Designing a minibinder for a nuclear transport factor 2 family protein

The target is a nuclear transport factor 2 family protein from Actinomycetota.

Target sequence: MSQEGVDLLLRGYRAFVAGDLEAIESMLDPEVEWVGAEAEGAFDRDDVLAILAERVAEGYHVTVDRCIGVGHRVVISMRFSRIEPDETDERPLQSRRFYLVGRYAAVVTTHEGRVARVEEFPHLGAALAAVGLEDEVA

Starting minibinder: SEIVEFKEGDLTIKIIVEEFTEDKLILTLEGYDENGKLLESKTFIIPMSQFDSNGETDIYFPVEDKGVTVKFKITVILR

Backbone model:
Amino acid sequence: MSQEGVDLLLRGYRAFVAGDLEAIESMLDPEVEWVGAEAEGAFDRDDVLAILAERVAEGYHVTVDRCIGVGHRVVISMRFSRIEPDETDERPLQSRRFYLVGRYAAVVTTHEGRVARVEEFPHLGAALAAVGLEDEVA
Amino acid sequence: SEIVEFKEGDLTIKIIVEEFTEDKLILTLEGYDENGKLLESKTFIIPMSQFDSNGETDIYFPVEDKGVTVKFKITVILR
Repeated sequence: MSQEGVDLLLRGYRAFVAGDLEAIESMLDPEVEWVGAEAEGAFDRDDVLAILAERVAEGYHVTVDRCIGVGHRVVISMRFSRIEPDETDERPLQSRRFYLVGRYAAVVTTHEGRVARVEEFPHLGAALAAVGLEDEVA
Repeated sequence: SEIVEFKEGDLTIKIIVEEFTEDKLILTLEGYDENGKLLESKTFIIPMSQFDSNGETDIYFPVEDKGVTVKFKITVILR
């Protein structure tokens, strides 16, 4: 029966929610490539782990909107959000900072049960097009 | 849509992300009293052009029943 990258990514999602950075680390290929949507260059494994560790430590909330397996690739759409007090303002006008990390969409390539490549896209439609699923935009 | 809840004094505020596209962010903010009664609900349509070069903009959520206005600094991070 096929192993699906969907199951791998959902385990990664659960590991993030649990703050289990060792589990996240174990799912990444040693030579994983992470390519940003704006062609800002590739991040290596250490860069990715540092970003995820920071988001776990900052208490980000994660939502997975779509997770679709296509062979050994997975299209995933997720968002990170966080809210915190805004320490630059004084009462009586109460202030909060709300962070929303993009309309994150990616095509994930798996190899031997690990994440080998993540290619980010500016939106879900672009990620779907990259794997031939243009009509799946909701 | 995404729901984020937090407390502000006697208020519980929910933030609902209705839409987040290349062109705009649509948020609905709801304020509830300590008994769960809805006091205020406002929908904000925020064009992406409203965000500054740091990806930030401010919106203001008045809750008249409590005599307060909660300021939200919205930061979008596009990665």

All structures and binding effects here are model predictions, and experiments might show something different.

The first mutant makes the binder substitutions F20Q and T75P. F20 rests against target L100, G102 and R103, while T75 forms backbone hydrogen bonds with target F98 and L100. The result is a large predicted loss, with no reliable pose. Proline lacks an amide hydrogen, so it probably breaks the pairing between binder and target strands.

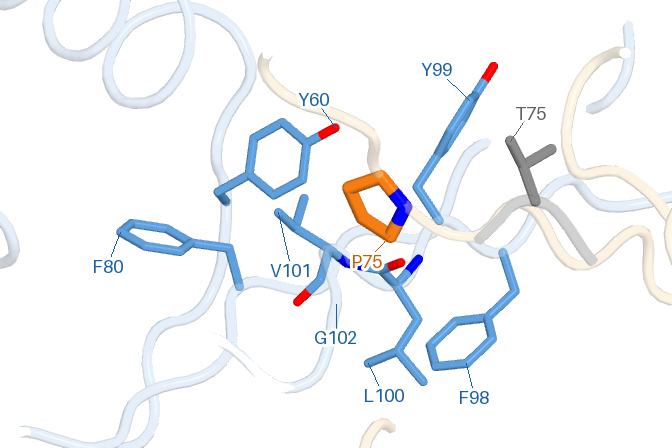
T75P overlaid on the earlier pose near target F98, Y99 and L100, with the old side chain gray, the new one orange and target residues blue. Each close-up shows one of several predicted models, with close polar atoms joined by dashes; the description keeps to bonds found in a majority of the models.

E56D and I74V each shorten a side chain of the starting design, which remains the baseline. E56 forms a salt bridge with target R97, and I74 touches target F98. Predicted affinity decreases. The pose is uncertain, so reduced reach is only a tentative explanation.

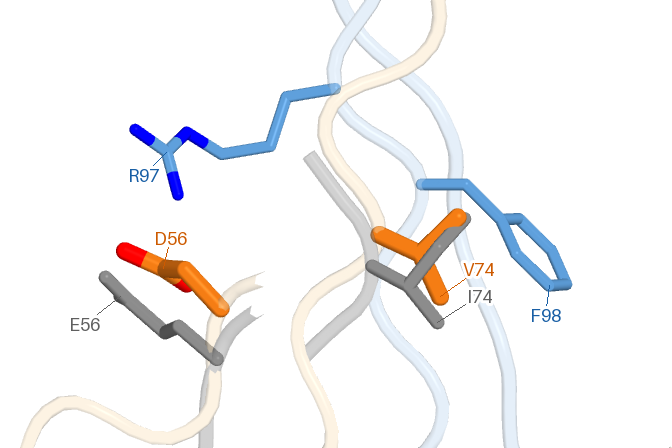
E56D and I74V with target R97 and F98.

Next come E2N and L27H. Binder E2 pairs with target R79 and hydrogen-bonds to target S81, while L27 grazes target F98. This mutant ranks lower and has no dependable placement. A polar histidine may fit poorly beside the aromatic ring, or the lost charge pair may matter.

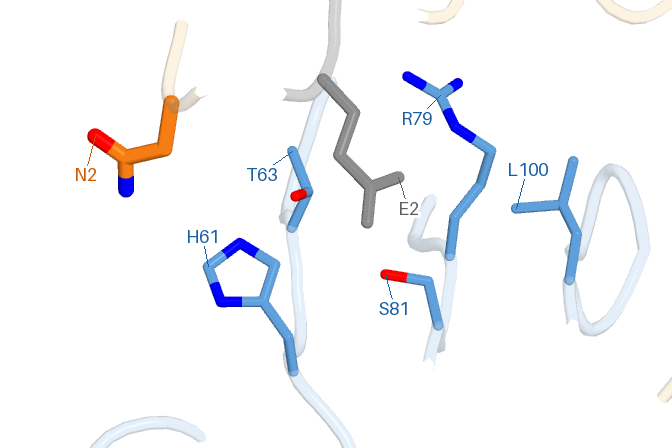
E2N overlaid on the earlier pose near target T63, R79 and S81.

S1R, F20Q, K73R and T75V arrive together. Binder S1 has no lasting contact, F20 meets target L100, G102 and R103, and K73 and T75 pair with the target backbone from R96 to L100. The combination gives a predicted gain and becomes the baseline. R73 adds a salt bridge to target D86, and V75, a good strand former, keeps its backbone bonds. No single substitution can take the credit, but tolerance of Q20 points to proline as the earlier problem.

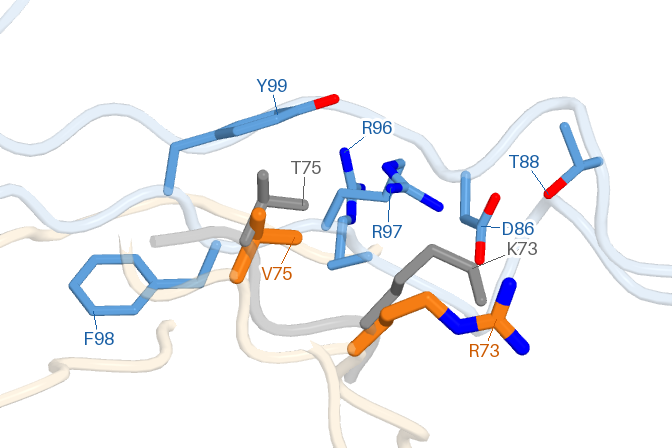
K73R and T75V with target D86, R96, R97, F98 and Y99.

F6Y adds a hydroxyl to a ring lying against target I83 and R96, and V68S replaces a valine that brushes target Q94. The pair is predicted to destabilize the complex. Y6 keeps the same partners, while S68 loses its contact. Serine's weaker preference for strands may contribute.

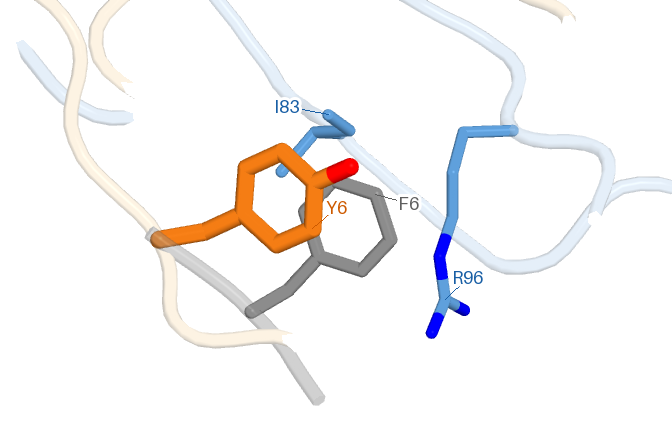
F6Y with target I83 and R96.

In the mutant carrying E8L and E22M, two binder acids become hydrophobic. E8 touches target Q94 and forms a salt bridge with R96, whereas E22 only skims target R103. Predicted affinity decreases sharply, and no convincing pose emerges. Leaving R96 without its acidic partner is a plausible cause.

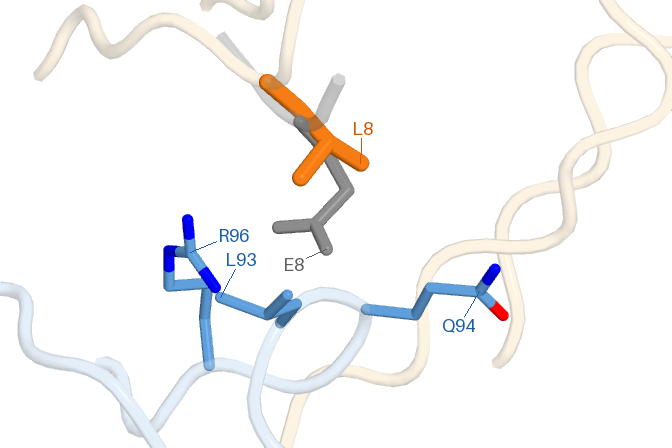
E8L with target L93, Q94 and R96.

Consider K71R with R79N. Binder K71 forms a salt bridge with target D89 and backbone bonds with Q94 and R96. Binder R79 contacts target V101, Y104 and E120. The mutant ranks far lower, with its placement unresolved. Asparagine cannot keep the salt bridge to E120, and arginine may fit differently at 71, but the effects cannot be separated.

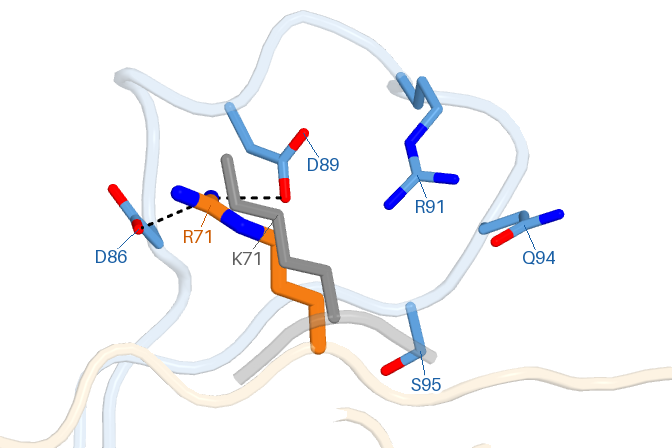
K71R with target D86, D89, Q94 and S95.

K7I replaces a lysine at the fringe of target R96, and I77V trims a residue lying against target Y99 and V101. A large predicted loss follows. Without a trustworthy pose, the contacts cannot explain it.

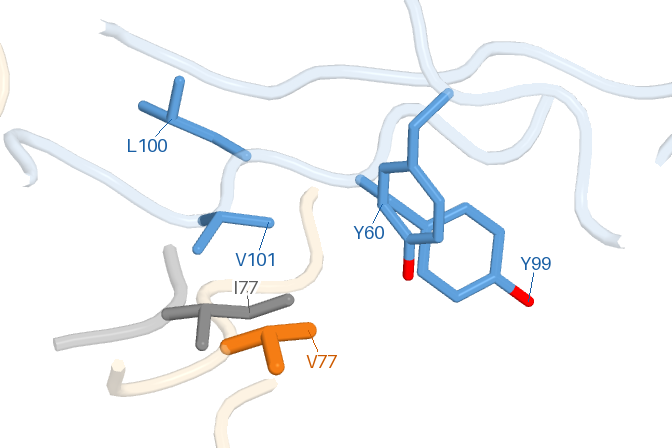
I77V with target Y99, L100 and V101.

E22W and L25E change binder residues that graze target R103 and rest on target L100, respectively. Predicted affinity decreases. W22 finds no steady partner, while E25 stays against L100 and gains a salt bridge to target R79. That bridge may not repay the cost of putting a charge beside a hydrophobic side chain.

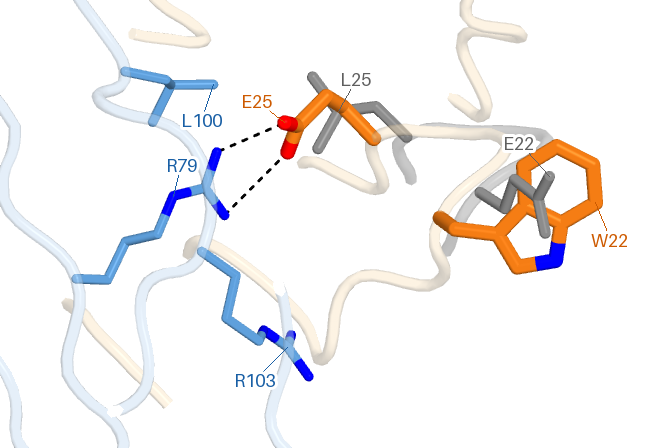
L25E and E22W with target R79, L100 and R103.

E2H is paired with Q20I. In this baseline, E2 makes only glancing contact with target H61, T63, R79 and S81, and Q20 lies against target G102 and R103. The substitutions are predicted to stabilize the complex, and both are carried forward. H2 nestles among target residues 61 to 63 and 79 to 81, hydrogen-bonding to T63 and S81. A ring with polar nitrogens seems well suited to this patch, although I20, which still touches G102, may also help.

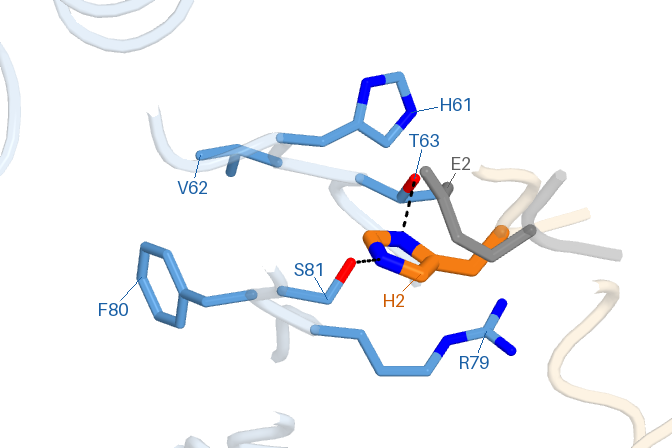
E2H with target H61, V62, T63, R79, F80 and S81.

The next mutant combines R1S, H2E, V70T and V75D. Binder R1 skims target T63 and R79, H2 fills its patch, V70 grazes target Q94 and R96, and V75 pairs with target F98 and L100. It ranks far lower, and the pose shifts. E2 keeps only the bond to T63. D75 forms a salt bridge with target R97 but sits near the like-charged D86. Losing the histidine and placing aspartate in a strand are both likely costs.

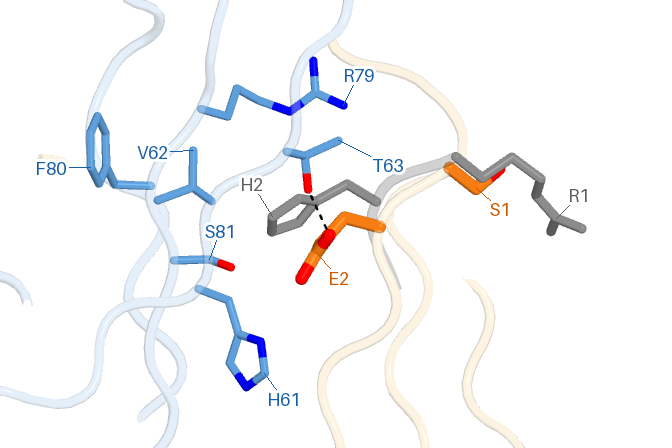
H2E and R1S with target H61, T63, R79 and S81.

R1E reverses a charge at the edge of target T63 and R79, while E56N neutralizes the partner of target R97. Predicted affinity is essentially unchanged, and the baseline stays. E1 makes a backbone hydrogen bond to T63, and N56 loses contact. The R97 salt bridge appears dispensable here, unless the two effects cancel.

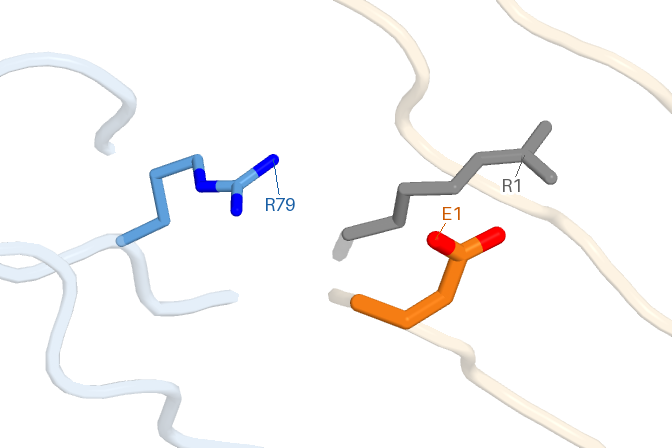
R1E with target R79.

T21D and D65H alter binder residues with no steady target contact. The mutant ranks higher and becomes the baseline. D21 only brushes target R103, and H65 has no lasting partner, so direct contacts do not explain the predicted gain. Elsewhere, binder L27 settles against target F98, and K71 loses its bridge to target D89. The binder's pairing strand now sits two residues along, with V75 bonded to target R96 and F98.

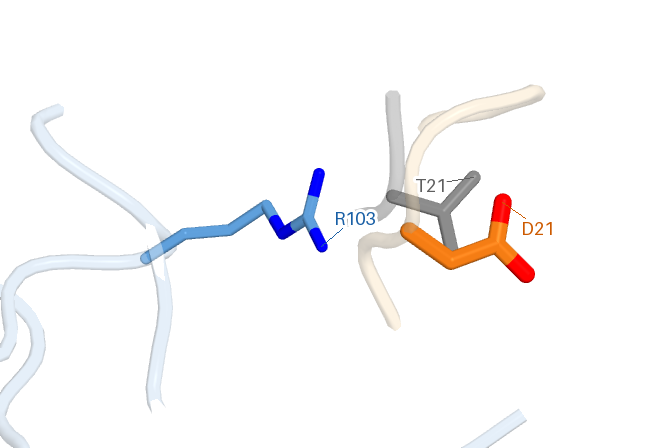
T21D with target R103.

I20K replaces the isoleucine against target G102 and R103, and D58A changes a residue with no steady target contact. These are predicted to destabilize the complex greatly. K20 retains only a light touch on target L100, and A58 remains unengaged. Repulsion from R103 could explain why lysine fares poorly where uncharged residues are accepted.

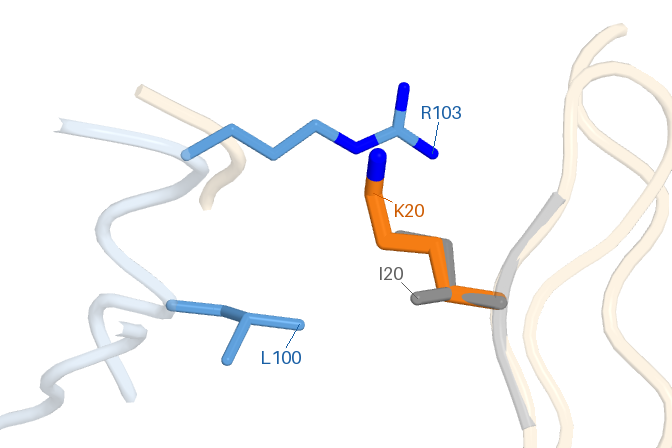
I20K with target L100 and R103, the earlier binder overlaid on the new pose.

Now take E5L and D21Y, at positions that just reach target I83 and R103, respectively. Predicted affinity decreases steeply. L5 adds no contact, Y21 has no steady partner, and binder I20 and L27 slip off target R103 and F98. An acid near R103 may help hold the pose, though E5L could also be responsible.

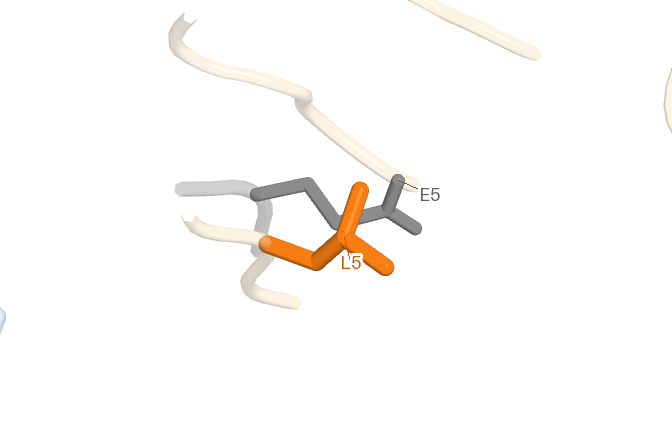
E5L, with no target residue close enough to be drawn.

I15S and L78Y replace binder side chains resting on target F98 and L100. The outcome is a predicted loss, with a shifted pose. S15 hydrogen-bonds to target Y99 and Y78 to target R103, while binder V4 leaves F98. The new polar contacts apparently do not make up for the disturbed hydrophobic packing.

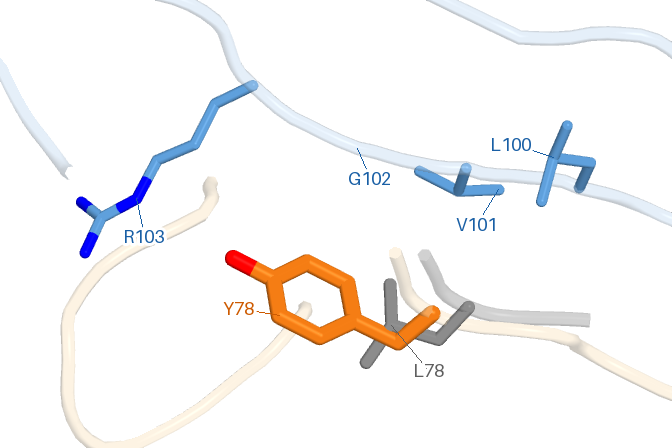
L78Y with target L100, V101, G102 and R103.

V75L and I77L sit in the pairing strand, where V75 touches target R97 and I77 touches R97 and Y99. The mutant ranks level with the baseline, which is kept. Both leucines preserve those contacts and the backbone bonds, suggesting that exact aliphatic shape matters little here. The bridge from binder E56 to R97 disappears, again without evident cost.

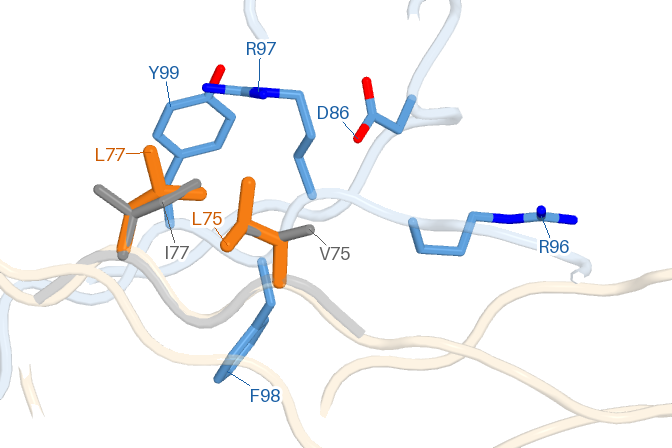
I77L and V75L with target R96, R97, F98 and Y99.

R1D accompanies I77V. Binder R1 grazes target T63, and I77 lies against target R97 and Y99. There is no clear predicted change. V77 gives up R97 but keeps Y99 and its backbone bonds. Its tolerance casts suspicion on K7I in the earlier pairing, although the strand has since moved.

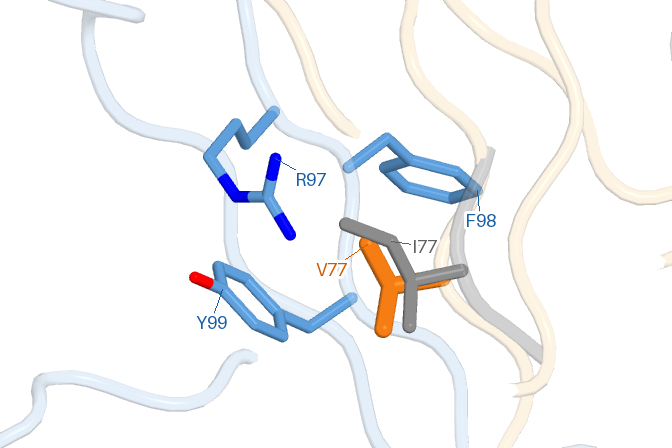
I77V with target R97, F98 and Y99.

The best design is therefore the baseline established by T21D and D65H. It also carries S1R, E2H, F20I, K73R and T75V, ranks far higher than the start, and has a confidently predicted interface.

Final minibinder: RHIVEFKEGDLTIKIIVEEIDEDKLILTLEGYDENGKLLESKTFIIPMSQFDSNGETDIYFPVEHKGVTVKFRIVVILR

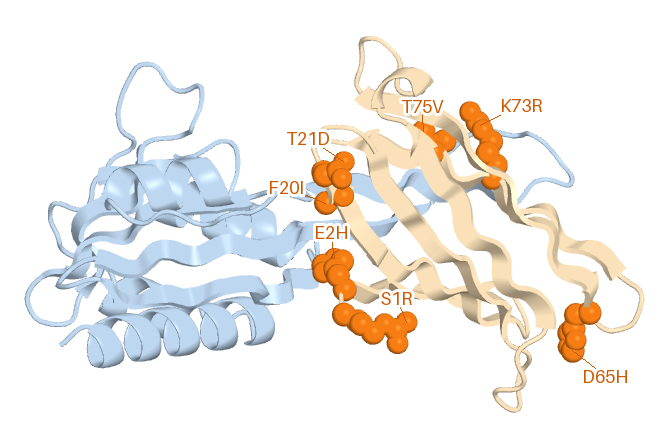
The final complex, with the target pale blue, the binder pale orange and side chains that differ from the start as orange spheres.

For this target, the predictions favor a binder strand that pairs through positions 71, 73, 75, 77 and 79 with the backbone of target Q94 to L100. Aliphatic side chains suit 75 and 77, and arginine at 73 reaches target D86. Hydrophobic binder residues V4, I15, V17, L25, L27 and L78 cover target F98 and L100, while F6 lies against target I83 and R96.

Around this core, the predictions favor histidine at binder position 2 for target T63 and S81, glutamate at 8 for target R96, and an uncharged residue at 20 with an acid at 21 near target R103. Positions 1 and 56 appear more forgiving. They disfavor proline or aspartate at 75, lysine at 20, and polar replacements in the hydrophobic cover, even ones that add a hydrogen bond or salt bridge. Because every mutant combines substitutions, each of these preferences remains an inference.